Mutating a minibinder against an IS200/IS605 family transposase

The target is a bacterial IS200/IS605 family transposase.

Target sequence: MSYWRLHYHLIWSTSERQPTLTPEREKIFYGVLYQKAKELGLTIHAAGNTEDHVHVVLSVPPTRAIADCVRHIKGASAYAINQMPESDGPFKWQEGYGALTIGERSLPAVMKYATHQKEHHQQNSTLNIYEKTNED

Starting binder sequence: SEEIREKIEDLRAQIAEFDRYIEQLEAALAAVDPSDKQAQILKLMYHSHLEMRQWLRDDLRAAEAAQ

This is the structural model for those sequences.
């Protein structure tokens, strides 16, 4: 038996950050997320979303490539969402993802942040200034 | 108290970790073509870490006030 503690913060968005991740589509996404995590041997510590992006905090065994995990989750969730009757056009994730390793000390803070995504969006955080600057 | 001092030390250590994450993300943002669609994901990562550091800084101020 090998010992490992490999934690990651994953971020990805809807295509061109369009606000297409509706509450109905969220339910499908989370169902697929937890099903795929079980199949792939991943531990989900926290997950959350807004209408245009998701945060997933998880542990990944060293026998799994992060890119494969993200590909399976994004692919399966987009497929499942698109099996619904179309109301806003096809659902599509933006190509790519962000991943950072998380130390044990920082894990609780990242978990809290992930689960409060919609609250952050509504609270008009100081990061709005940085987003405007980066758009320039 | 010793408990408050330990909390303050832990918060400062976490903030230092986030300072390092933010420095790395700033370097990545400076190197990316701003018209690249993947720059949006880097901006989300950067924005997220700034927010988390601010939460930790707020907690630190509260702990220091209780000292």
């Amino acid at each position: 038996m090998s010992y490992w503690r490999l934690h990651y913060h994953l971020i990805w968005s809807t295509s061109e950050r369009q606000p297409t991740l509706t509450p109905e589509r969220e339910k499908i996404f989370y169902g697929v997320l937890y099903q795929k995590a079980k199949e792939l041997g991943l531990t989900i510590h926290a997950a959350g979303n807004t209408e245009d992006h998701v945060h997933v905090v998880l542990s990944v065994p060293p026998t799994r490539a992060i890119a494969d995990c993200v590909r399976h989750i994004k692919g399966a969730s987009a497929y499942a969402i698109n099996q619904m009757p179309e109301s806003d056009g096809p659902f599509k994730w933006q190509e790519g993802y962000g991943a950072l390793t998380i130390g044990e000390r920082s894990l609780p803070a990242v978990m809290k942040y992930a689960t409060h995504q919609k609250e952050h969006h509504q609270q008009n955080s100081t990061l709005n200034i940085y987003e405007k600057t980066n758009e320039d | 108290s010793e408990e408050i001092r330990e909390k303050i030390e832990d918060l400062r250590a976490q903030i230092a970790e986030f300072d390092r994450y933010i420095e790395q993300l700033e370097a990545a943002l400076a190197a990316v073509d701003p018209s690249d669609k993947q720059a949006q994901i880097l901006k989300l990562m950067y924005h997220s870490h700034l927010e988390m550091r601010q939460w930790l800084r707020d907690d630190l101020r509260a702990a220091e006030a209780a000292q």

All structures and outcomes described here are computed predictions, and none has been checked by experiment.

The first variant carries Gln14→Tyr, in helix 1 of the binder, and its predicted binding is far weaker than that of the starting design. The glutamine lies against target Arg105. The tyrosine keeps that contact and adds a hydrogen bond to the arginine's backbone, while binder Trp55 picks up target His116, but binder Ala13 loses its contact with Arg105. The bulky ring may disturb how the helix sits against the arginine, although the contacts hardly account for so large a loss. The starting design remains the incumbent.

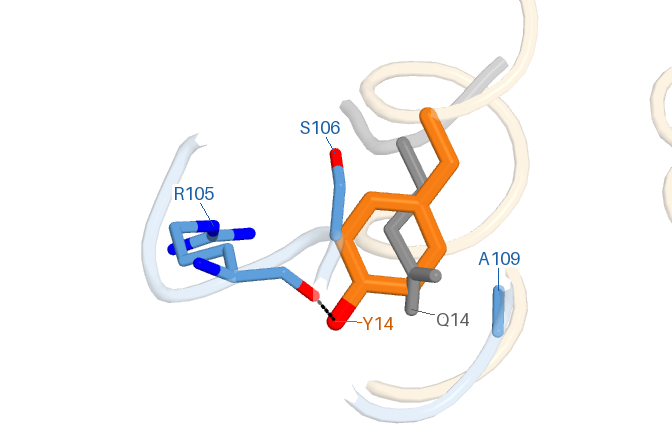
Gln14→Tyr beside target Arg105, Ser106 and Ala109, with the old side chain in gray, the new one in orange and target residues in blue. Only one of the repeated predictions is pictured each time, with dashes for its possible hydrogen bonds; the text counts only contacts that most of the models share.

Ser48→Glu, in helix 2, underperforms in silico and is dropped. The small serine sits against target Tyr113 and hydrogen-bonds to it. Glutamate still touches the tyrosine but gives up that bond, reaching instead to bond with target His53 and His55. Those new bonds probably do not repay the loss of the old one and the cost of drawing a carboxylate out of water.

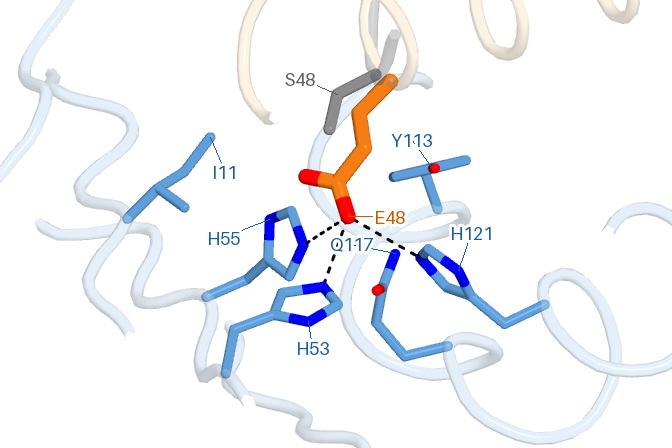
Ser48→Glu with target His53, His55 and Tyr113.

With Trp55→Met, farther along helix 2, predicted binding is about unchanged, and the tryptophan stays. Its indole rests on target Lys112, Tyr113 and His120. Methionine holds on to Lys112 and Tyr113 and trades His120 for Ala109, so a flexible nonpolar chain appears to serve about as well as a large ring on this helical surface.

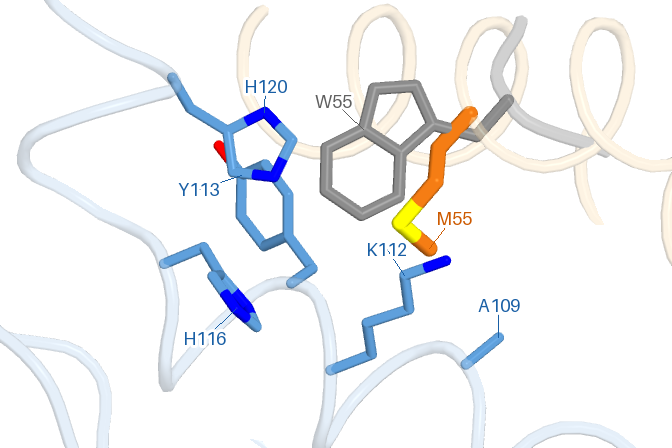
Trp55→Met with target Ala109, Lys112, Tyr113 and His120.

The next variant, His49→Val in helix 2, outperforms the starting design in silico and becomes the incumbent. Histidine leans on target Leu100, whereas the shorter valine only grazes it, so added contact does not explain the gain. One plausible reading is that a polar imidazole with no hydrogen-bond partner on the target is costly beside a leucine, and that a nonpolar side chain removes the cost.

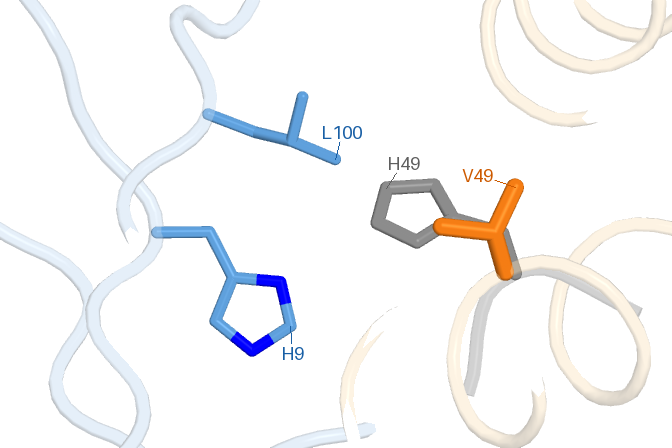
His49→Val with target His9 and Leu100.

On the Val49 background, Lys37→Ser is expected to leave affinity much as it is, and it is not carried forward. The lysine, early in helix 2, forms a salt bridge with target Glu16. Serine loses the bridge and merely brushes the target loop at Gln94 and Glu95. The ion pair seems to be worth little, as is common where water competes for both charges.

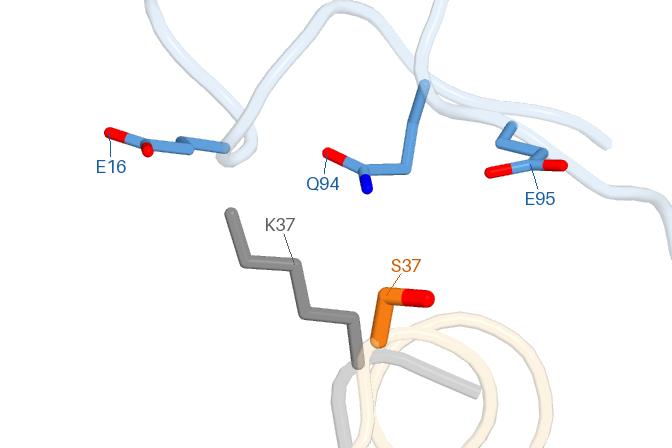
Lys37→Ser with target Glu16, Gln94 and Glu95.

Gln40→Thr, about a turn farther on, performs on a par with the incumbent in silico. The glutamine makes only glancing contact with target Ser13, Glu16, Arg17 and Gln94. Threonine settles against Arg17, and neighboring binder Ile41 gains a contact with target Trp12. This closer local fit brings no evident benefit, and Gln40 is retained.

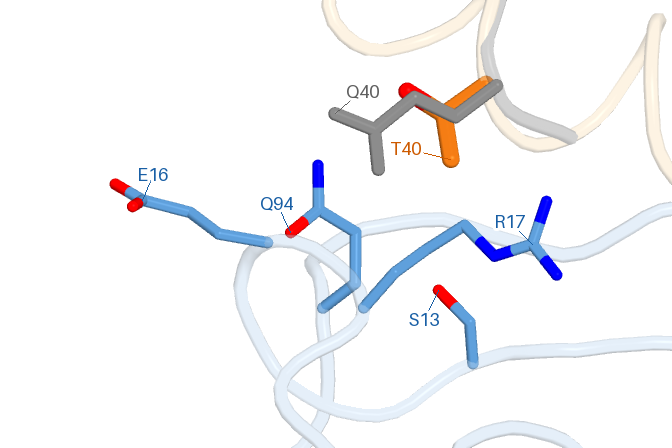
Gln40→Thr with target Ser13, Glu16, Arg17 and Gln94.

Back in helix 1, Phe18→Thr is expected to reduce affinity. The phenyl ring lies on target Ser106, while threonine makes no lasting contact with the target. Binder Glu17 also loses its hydrogen bond to the backbone of target Gly103. Binder Tyr21 gains a bond to target Thr101 and binder Ile41 a contact with target Gly96, but these apparently cannot make up for the missing ring. The incumbent keeps Phe18.

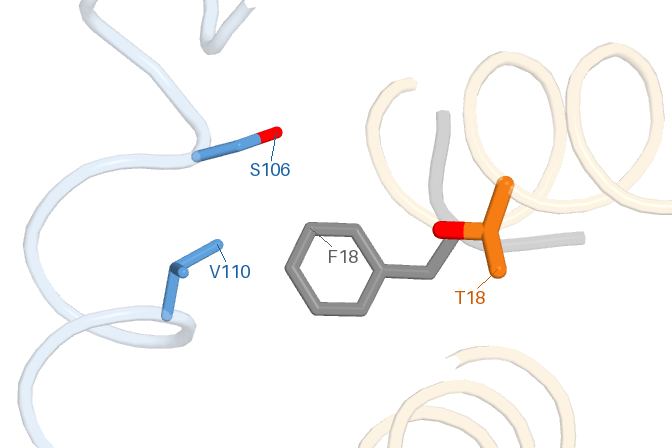
Phe18→Thr with target Ser106 and Val110.

Ile41→Lys, in helix 2, makes no appreciable difference to predicted binding. Isoleucine rests against target Tyr97. Lysine lies along both Gly96 and Tyr97 and hydrogen-bonds to Gln94 and the Glu95 backbone in the same target loop. Other contacts shift in both directions: binder Phe18 gains target Ala109, for instance, while binder Met45 loses target Gly98. The gains and losses seem to cancel, and the mutation is set aside.

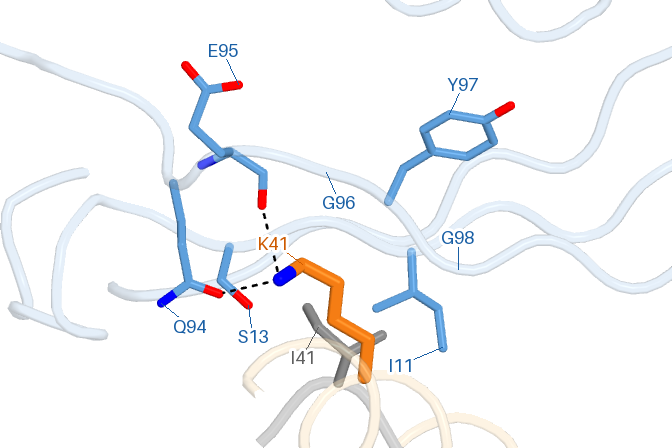
Ile41→Lys with target Gln94, Glu95, Gly96 and Tyr97.

Val49→Tyr revisits the middle of helix 2, and predicted binding is stronger than the incumbent's. Where valine scarcely reaches target Leu100, tyrosine lies against both Leu100 and His9 on the target's strands and hydrogen-bonds to His9. In helix 1, binder Glu17 gains a salt bridge with target Arg105 and binder Phe18 reaches target Ala109, although binder Glu17 and Tyr21 lose bonds to the target backbone at Gly103 and Thr101, respectively. Tyrosine probably suits the site because its ring covers the leucine while its hydroxyl reaches a polar partner that neither histidine nor valine engages. This variant is the new incumbent.

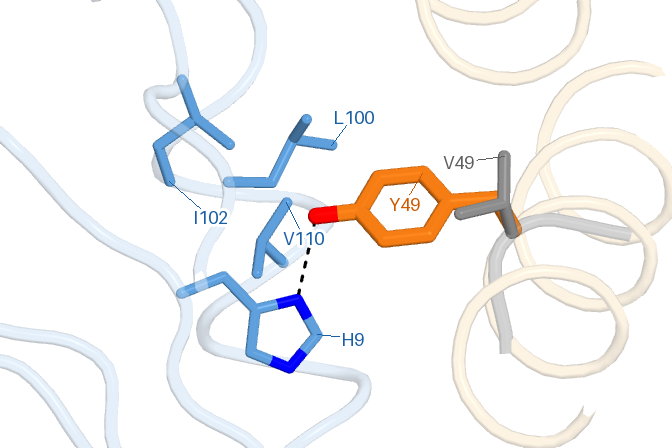
Val49→Tyr with target His9, Leu100, Ile102 and Val110.

With Tyr49 in place, Ile41→Gln roughly matches the incumbent in silico and is not adopted. Glutamine preserves the isoleucine's contacts with target Gly96 and Tyr97, adds Trp12, and hydrogen-bonds to the target backbone at Ser13, Glu95 and Gly96. Binder Met45 also gains target His9. As with lysine at this position, the new hydrogen bonds may do little more than replace those the same groups would make with water.

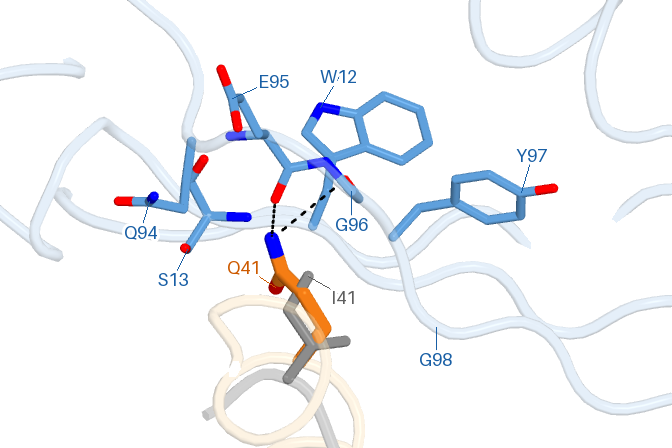
Ile41→Gln with target Trp12, Ser13, Glu95, Gly96 and Tyr97.

For Asp58→Ala, late in helix 2, the expected affinity is essentially the same. Neither side chain holds a stable contact with the target. Removing the charge and supplying a residue that generally favors helices thus has no evident effect here, and Asp58 stays.

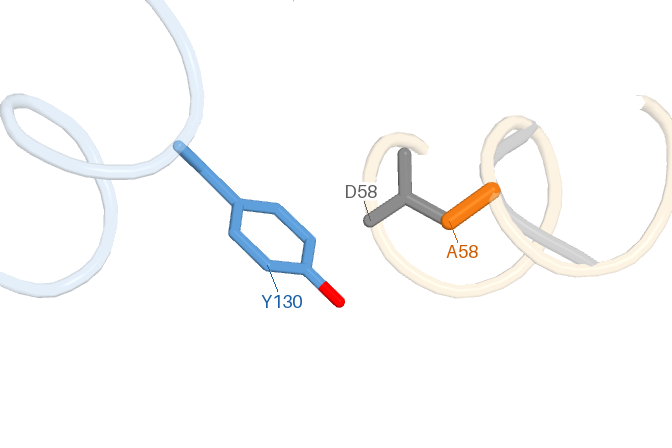
Asp58→Ala with target Tyr130, the old binder laid onto the new pose.

Tyr21→Phe, in helix 1, is close to neutral for predicted binding. The tyrosine contacts target Leu100, Ile102 and Ser106 and hydrogen-bonds to Ser106 and the Gly103 backbone. Phenylalanine, lacking the hydroxyl, keeps only Leu100 and Ile102. Among other nearby shifts, binder Glu17 exchanges its salt bridge with target Arg105 for a bond to the Gly103 backbone. The ring's fit against the nonpolar residues may therefore matter more than the hydroxyl. The incumbent is unchanged.

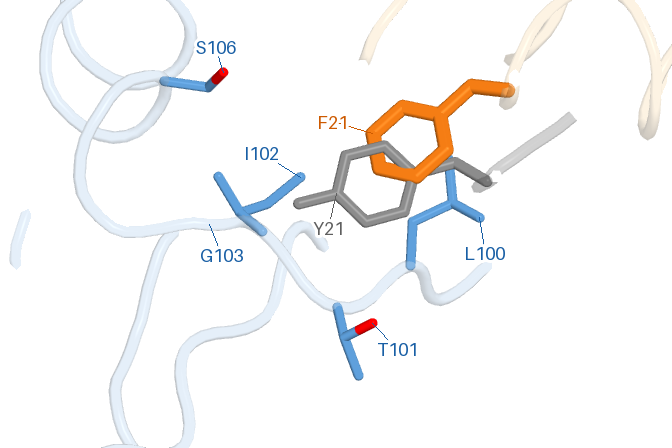
Tyr21→Phe with target Leu100, Ile102, Gly103 and Ser106.

In helix 2, Glu51→Phe comes out about level with the incumbent in silico and is not kept. Glutamate lies against target Tyr113 and hydrogen-bonds to both Tyr113 and His120. Phenylalanine cannot make those bonds but rests on the same rings, which suggests that aromatic contact can stand in for polar contact at this spot.

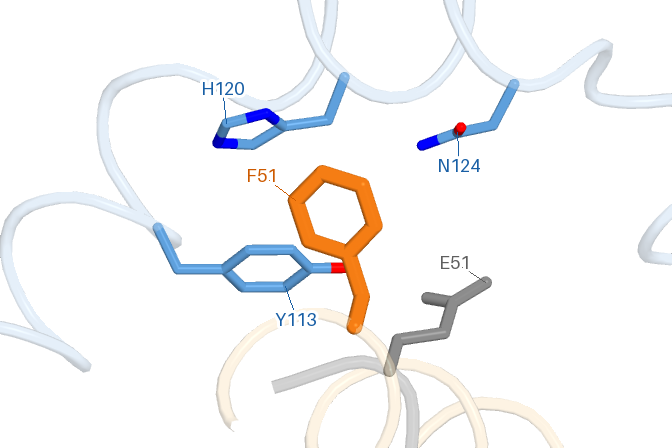
Glu51→Phe with target Tyr113, His120 and Asn124.

Glu17→Lys reverses a charge in helix 1 and is expected to reduce affinity sharply. The glutamate lies alongside target Arg105, forms a salt bridge with it and hydrogen-bonds to target Ser106. Lysine loses all of this apart from a faint touch on Ser106, and a new contact between binder Lys37 and target Gln94 does not compensate. Putting a positive charge near the arginine probably adds repulsion to the cost of the lost bonds. Glu17 stays.

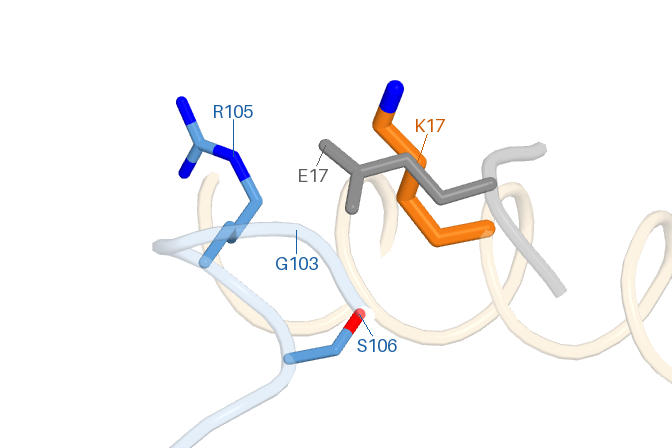
Glu17→Lys with target Gly103, Arg105 and Ser106.

Trp55→Asp, in helix 2, leaves predicted binding about where it is, so the incumbent stands. The indole's contacts with target Lys112, Tyr113 and His120 shrink to a marginal approach to His120. From the contacts alone one would expect a loss. Taken with the methionine variant, the result suggests that this position contributes little, however extensive its contact looks.

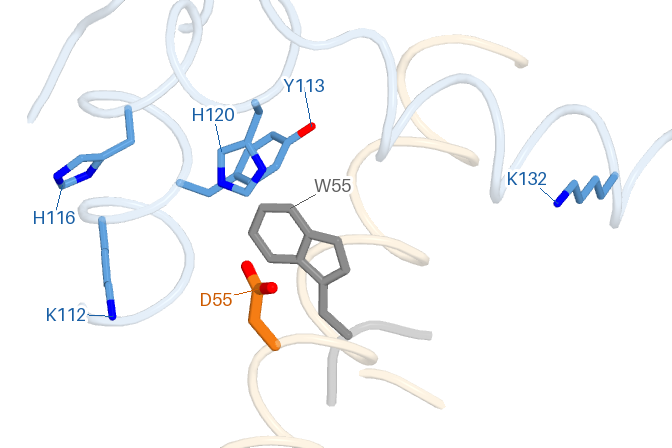
Trp55→Asp with target Lys112, Tyr113 and His120.

A turn earlier in the helix, Glu51→Arg is expected neither to enhance nor to reduce affinity appreciably, and it is not taken up. Arginine gives up the glutamate's hydrogen bonds to target Tyr113 and His120, but lies along both rings and extends to a salt bridge with target Glu131. Acidic, aromatic and basic side chains fare alike here, perhaps because each finds its own way to engage these rings.

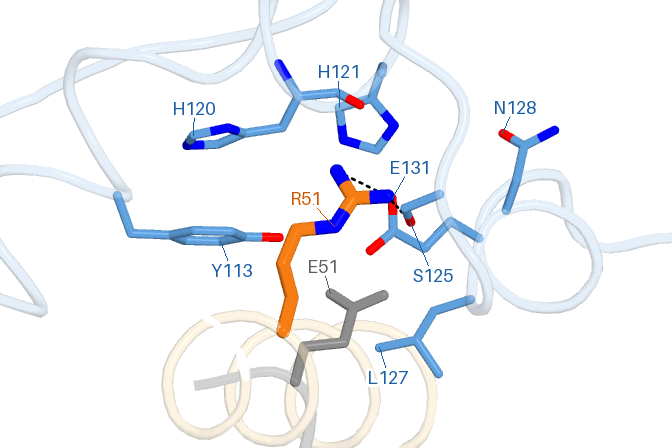
Glu51→Arg with target Tyr113, His120 and Glu131.

The variant Phe18→Ile, in helix 1, underperforms the incumbent in silico and is discarded. On this background the phenyl ring spans Ser106, Ala109 and Val110 of the target helix, whereas isoleucine only skims Ser106. Binder Glu17 gains contact with Ser106 but loses target Arg105, and binder Tyr21 loses its bond to Ser106. Since threonine also falls short, hydrophobicity alone seems insufficient, and both β-branched residues probably lack the reach of the ring.

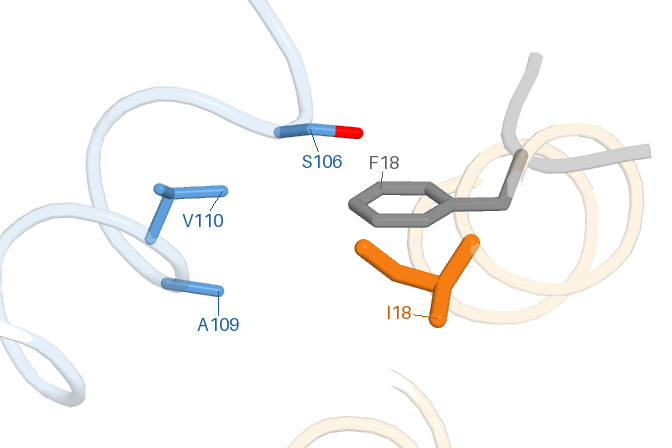
Phe18→Ile with target Ser106, Ala109 and Val110.

The best design overall is the Tyr49 variant. It differs from the start only by His49→Tyr, reached by way of valine, and its predicted binding is far stronger than that of the starting design.

Final binder sequence: SEEIREKIEDLRAQIAEFDRYIEQLEAALAAVDPSDKQAQILKLMYHSYLEMRQWLRDDLRAAEAAQ

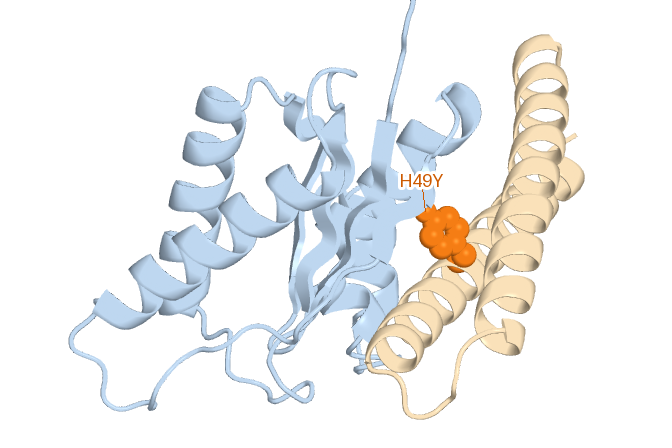
The whole final complex, with the target in pale blue, the binder in pale orange and the side chain introduced by His49→Tyr as orange spheres.

For this target, the predictions favor a binder that covers the strands around His9, Ile11 and Leu100 together with the helix bearing Arg105 and Tyr113. At binder position 49 they prefer tyrosine, which can both cover target Leu100 and bond to His9, over valine, and valine over histidine. In helix 1 they favor an acidic Glu17 facing target Arg105 and Ser106, and an aromatic Phe18 lying across Ser106, Ala109 and Val110. At binder position 48, a small serine bonded to target Tyr113 is preferred to glutamate, and at position 21 either tyrosine or phenylalanine serves against target Leu100 and Ile102. Binder Leu44, Met45 and Met52 supply further nonpolar contact, and binder Asp10 pairs with target Arg105, though no variant probes their importance.

The binder mutations to avoid, according to the predictions, are above all a positive lysine at 17 and a bulky tyrosine at 14, followed by β-branched residues at 18 and glutamate at 48. Positions 37, 40, 41, 51, 55 and 58 tolerate the substitutions tried without improving, even where these add hydrogen bonds or a salt bridge, so extra contacts alone are a poor guide to predicted affinity.